User: The target is a GCN5-like N-acetyltransferase from an unclassified Actinoplanes. The site spans helices, strands and nearby loops, and the binder is a nanobody, numbered sequentially along its chain.

Target: MTSSEFDSVVDTAFADYLTARVAGGVIRQEDAAADIQQQRKQYLPDGVATEHMLLYIGEADGERIGWIWLALPGGANHPDTAWVYFVVVDDAHRGKGYGRGLMLAAERELVQRGVRRLGLNVFGANETAIRLYERLGYQVVTQQMTKPLIG

Starting nanobody: QVQLQESGGGLVQPGGSLRLSCAASGFTISDYIMGWFRQAPGKEREFVAASNQAAGSTNYADSVKGRFTISTDNAKNTVYLQMNSLNSGDTAVYYCAAISPSYLGMPFISGGIYWGQGTQVTVSS

Model: Every structure and change in binding here is computed, not measured.

User: The starting nanobody has no reliable pose, so the contacts of its CDR3 residues Ile109 and Ser110 are unknown. Is I109Y with S110L deleterious to binding?

Model: No, the pair is predicted to be advantageous and carries forward. Tyr109 rests against target Asn121 and Phe123. Leu110 nestles among target Val84, Phe86, Val87, Leu120, Asn121 and Tyr133, forming backbone-to-backbone hydrogen bonds with Asn121 and Phe123. This strand-like pairing probably anchors CDR3, though neither swap earns sole credit.

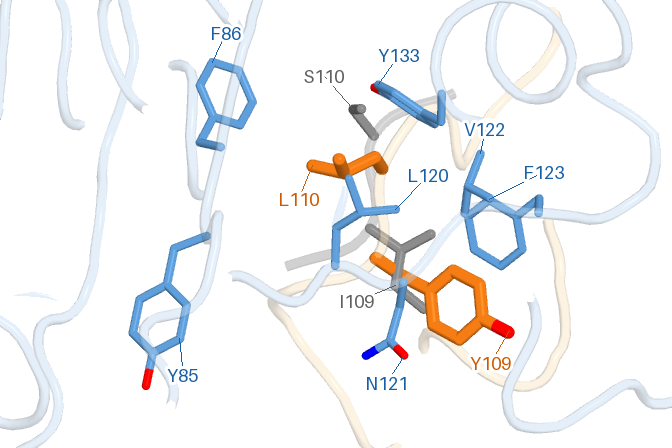
I109Y and S110L near target Asn121, Phe123 and Tyr133, with old side chains gray, new ones orange and target residues blue. Each close-up shows one of several predicted models, with close polar atoms joined by dashes; the text follows the consensus of the predictions, so the two can differ.

User: Besides that anchor, CDR1's Asp31 hydrogen-bonds to target Thr146. True or false: D31Y with L110K binds less well than the best design so far.

Model: True, as predicted, so both are dropped. The mutant has no dependable pose. Burying lysine's charge among hydrophobic residues could be costly, but D31Y may contribute.

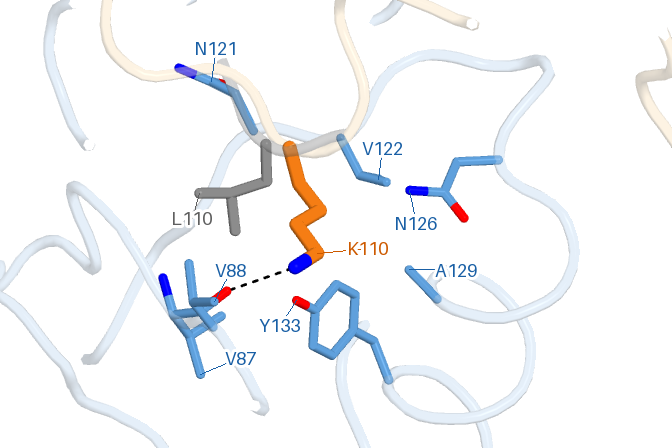
L110K near target Val87, Val122 and Tyr133.

User: Suppose the same leucine, in its hydrophobic niche, undergoes L110Q alone. Which way does binding move?

Model: Probably nowhere; predicted binding stays flat, and leucine remains. Gln110 keeps the backbone pairing, touches target Val122 and hydrogen-bonds to Tyr133, while binder Leu104 gains contacts with target Arg21 and Val26. These gains may offset the lost hydrophobic packing.

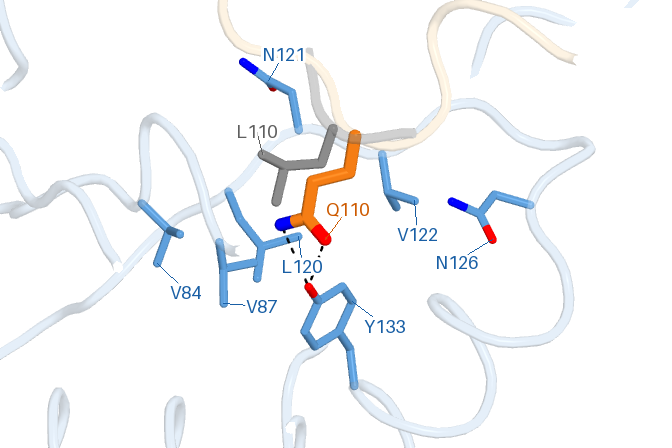
L110Q near target Asn121, Val122 and Tyr133.

User: In CDR3, Gly105 grazes target Tyr17, and Ile113 lies against target Asp16 and Thr19. Before I order G105Y and I113L together with L110Q, do they hurt binding?

Model: No, they are predicted to help, and all three stay. Tyr105 reaches target Val26, and Leu113 keeps isoleucine's partners. Gln110 bonds as before, adding a backbone hydrogen bond to target Asn126. Binder Tyr103 gains a hydrogen bond to target Tyr17's backbone, while Asp31 loses its bond to the target. Since L110Q alone looks neutral, the gain probably needs at least one of the other swaps.

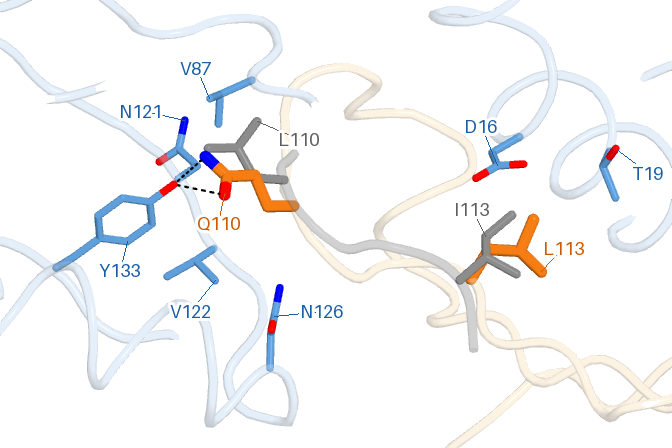
L110Q and I113L near target Asp16, Thr19, Asn121 and Tyr133.

User: Binder Tyr109 now hydrogen-bonds to target Asn121, and Gln110 to target Tyr133. Does Y109R with Q110Y make a stronger or weaker binder?

Model: A far weaker one in the prediction, without a trustworthy pose, so neither stays. Tyrosine may crowd the anchor, or arginine may poorly replace an aromatic ring.

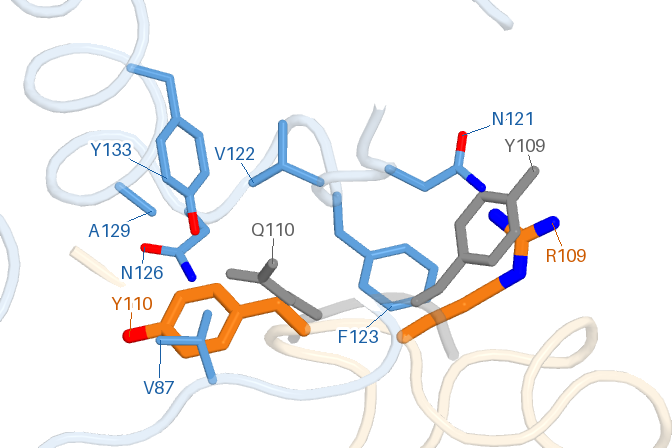
Y109R and Q110Y near target Asn121, Phe123 and Tyr133.

User: Asn52 in CDR2 has no lasting target contact. Is N52R deleterious?

Model: No, it is predicted to be neutral and is not adopted. Arginine only brushes target Gly24, probably too lightly to matter.

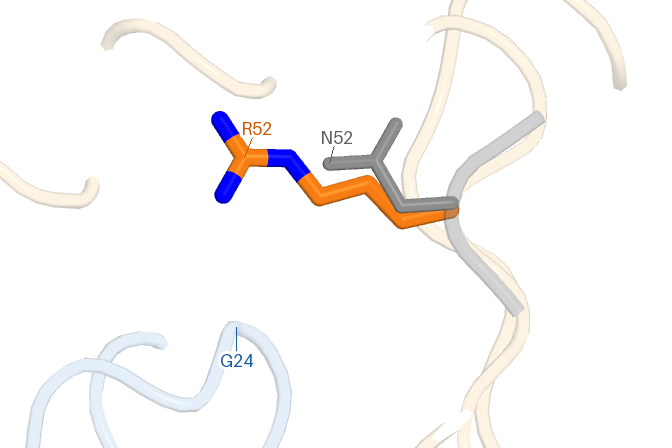
N52R near target Gly24.

User: In CDR3, Ser102 touches target Phe123, and Leu113 meets target Asp16 and Thr19. Phe108 sits in the target's aromatic cluster of Phe14, Tyr43, Trp69, Tyr85 and Phe86. True or false: combining S102T, F108Y and L113E weakens binding.

Model: True; predicted binding falls sharply, no reliable pose emerges, and all are discarded. Glutamate might repel target Asp16, or tyrosine's hydroxyl might fit the cluster badly, but their effects cannot be separated.

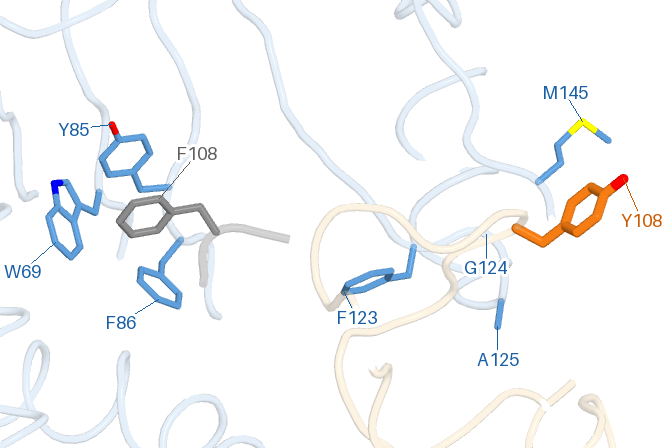
F108Y laid onto the earlier design's pose, near target Trp69, Tyr85 and Phe86.

User: CDR3's Ser100 touches target Phe123. If the best design so far acquires S100H, where does binding go?

Model: Upward, by prediction, so it carries forward. His100 also meets Phe123, and its ring plausibly offers that aromatic side chain more surface. Binder Tyr105 meanwhile loses touch with target Val26.

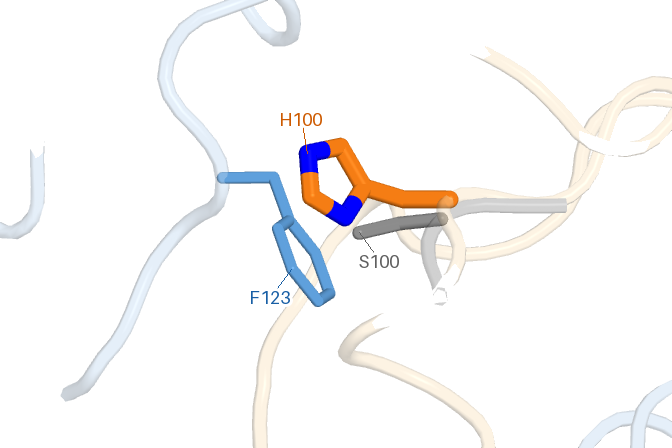
S100H beside target Phe123.

User: Ile29 in CDR1 makes no persistent target contact. Before I order I29F, does it hurt?

Model: No, it is expected to help and is kept. Phe29 also stays off the target, although binder Tyr105 regains target Val26. Direct contacts do not explain this; an effect on loop shape is possible.

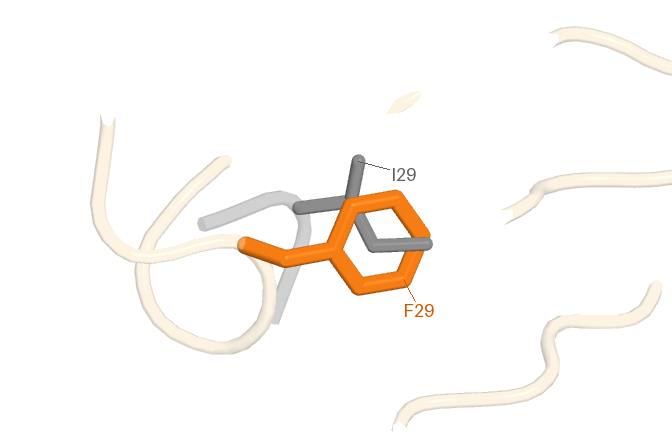
I29F, with no target residue close enough to draw.

User: Binder Phe108 still occupies the aromatic cluster. Is the F108V mutant stronger or weaker?

Model: Much weaker, as modelled, so phenylalanine stays. Val108 touches only target Tyr85. Binder Pro107 picks up target Tyr43, but Gln110 loses its backbone bond to target Asn121, suggesting that the disturbance reaches the anchor.

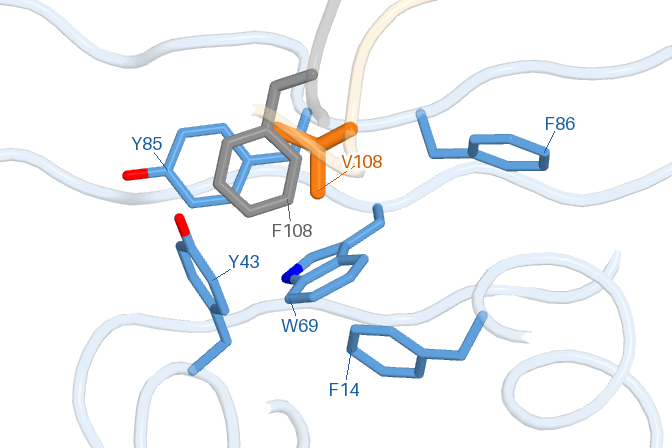
F108V among target Phe14, Tyr43, Trp69, Tyr85 and Phe86.

User: Binder Leu113 leans on Asp16 and Thr19 in a target helix. Is L113N deleterious?

Model: Yes, severely in the prediction, and it is dropped. Asn113 hydrogen-bonds to target Asp16's backbone but leaves Thr19. Binder Tyr103 and Gln110 lose their hydrogen bonds to target Tyr17 and Tyr133, respectively. A polar contact apparently cannot replace leucine's packing.

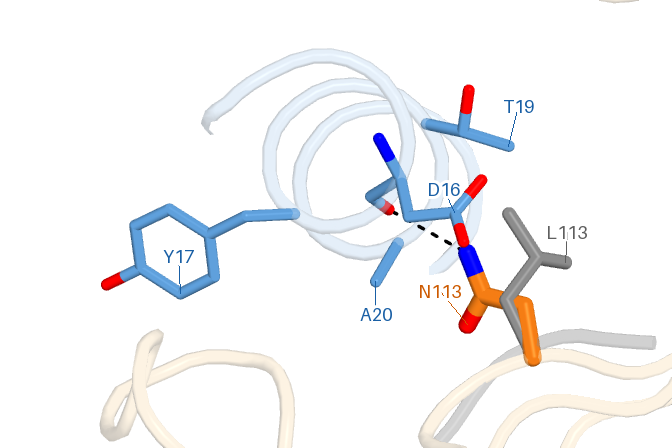
L113N near target Asp16 and Thr19.

User: CDR3's Leu104 touches target Ala20, Gly24 and Val26, with its backbone bonded to Tyr17 and Arg21. Binder Pro107 rests on Tyr17. True or false: L104Y with P107I binds less well.

Model: True, by a wide predicted margin, so neither stays. Tyr104 adds packing with target Arg21, and Ile107 with target Phe14. However, binder Tyr103 loses its bond to target Tyr17, while binder Tyr105 and Phe108 leave target Val26 and Phe14, respectively. Extra bulk or the loss of proline's rigidity may distort the loop.

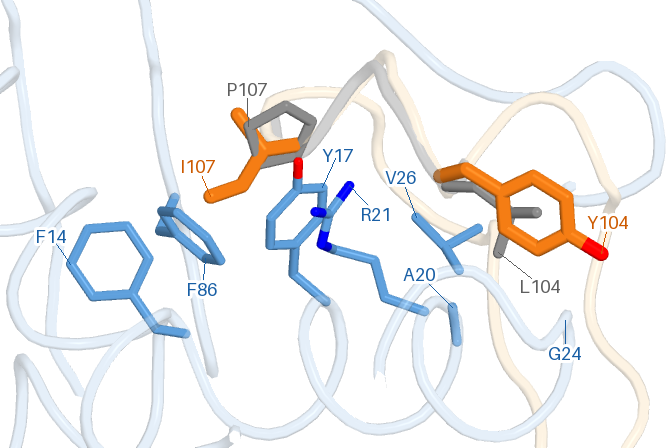
L104Y and P107I near target Phe14, Tyr17, Arg21 and Val26.

User: CDR3's Gly111 skims target Phe123 and Asn126. Which way would G111V move binding?

Model: Steeply downward, the prediction says, so glycine remains. Val111 presses against Asn126, while binder Gln110 loses its hydrogen bonds to target Phe123 and Tyr133. The anchor probably needs glycine's small size or flexibility next door.

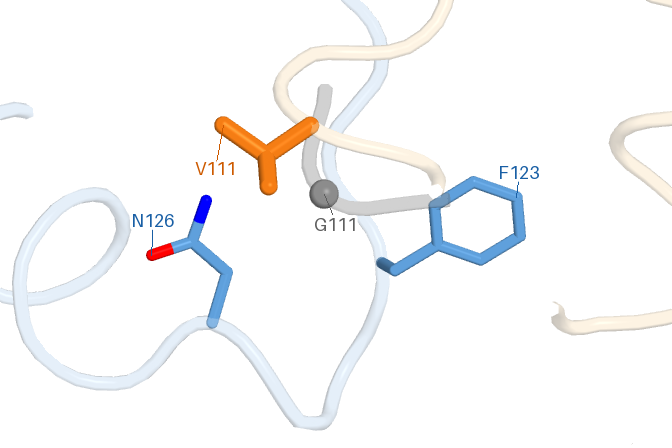
G111V near target Phe123 and Asn126.

User: Binder Gln110 lies against target Val122 and Tyr133, and Leu113 against target Asp16 and Thr19. Before I order Q110S with L113I, does binding suffer?

Model: Yes, predicted binding suffers greatly, and both are rejected. Ser110 retains the backbone pairing and the bond to target Tyr133, but no longer packs against that ring. Ile113 keeps leucine's partners. Serine may underfill the niche, though these modest contact changes do not fully explain the drop.

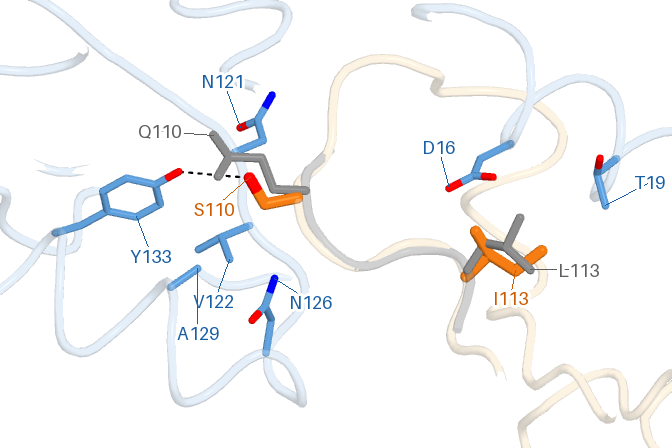
Q110S and L113I near target Asp16, Thr19, Val122 and Tyr133.

User: Back at binder Phe108 in the aromatic cluster, is F108T stronger or weaker than the best design so far?

Model: Stronger, as computed, and it is kept. Thr108 touches target Tyr43, Tyr85 and Phe86, binder Pro107 gains target Phe14 and Tyr43, and the anchor holds. Similarly sized valine fares badly, so shrinking is not the explanation. Threonine's hydroxyl may favor a different loop arrangement, although it shows no hydrogen bond to the target.

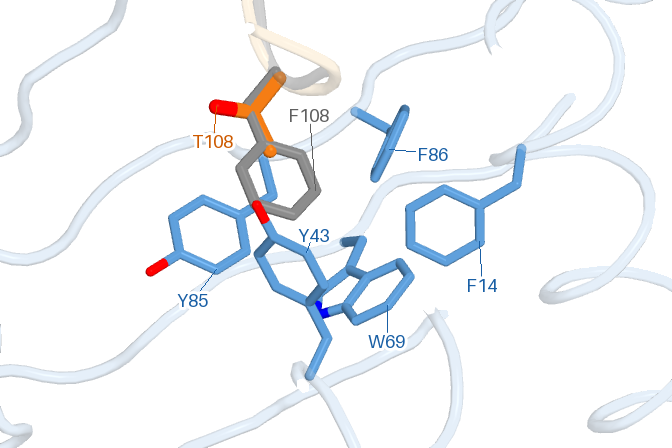
F108T among target Phe14, Tyr43, Trp69, Tyr85 and Phe86.

User: CDR1's Thr28 contacts target Pro148. Is T28E deleterious?

Model: No, the prediction is neutral, and threonine stays. Glu28 keeps the same contact, suggesting that this spot tolerates a charge without rewarding it.

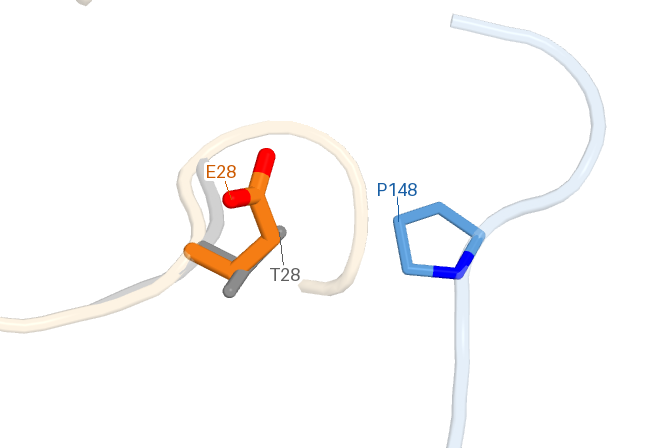
T28E beside target Pro148.

User: Which design is best overall?

Model: The one carrying I29F, S100H, G105Y, F108T, I109Y, S110Q and I113L. It has a confidently modelled interface and is predicted to bind far better than the start.

Final nanobody: QVQLQESGGGLVQPGGSLRLSCAASGFTFSDYIMGWFRQAPGKEREFVAASNQAAGSTNYADSVKGRFTISTDNAKNTVYLQMNSLNSGDTAVYYCAAIHPSYLYMPTYQGGLYWGQGTQVTVSS

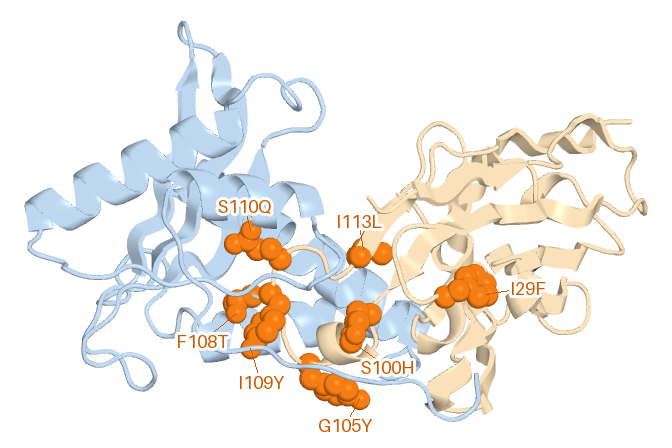
The final complex, with the target pale blue, the binder pale orange and side chains that differ from the start as orange spheres.

User: What does this target want from a binder?

Model: The predictions favor a CDR3 whose backbone pairs with target Asn121 and Phe123, using glutamine or leucine at 110, flanked by Tyr109 and Gly111. They favor histidine at 100 against target Phe123, and threonine at 108 beside Pro107 in the aromatic cluster. Binder Tyr103, Leu104 and Leu113 supply largely hydrophobic packing along the target helix, joined by framework Phe37, Phe47 and Trp115. Binder Tyr105 covers target Val26, and Phe29 seems to help indirectly.

They disfavor valine at 108 or 111 and asparagine at 113. Lysine, tyrosine or serine at 110, glutamate at 113, and bulkier residues at 104 and 107 are suspect, though seen only alongside other swaps. Overall, they favor preserving CDR3's hydrogen bonds to the target over adding a local contact at their expense.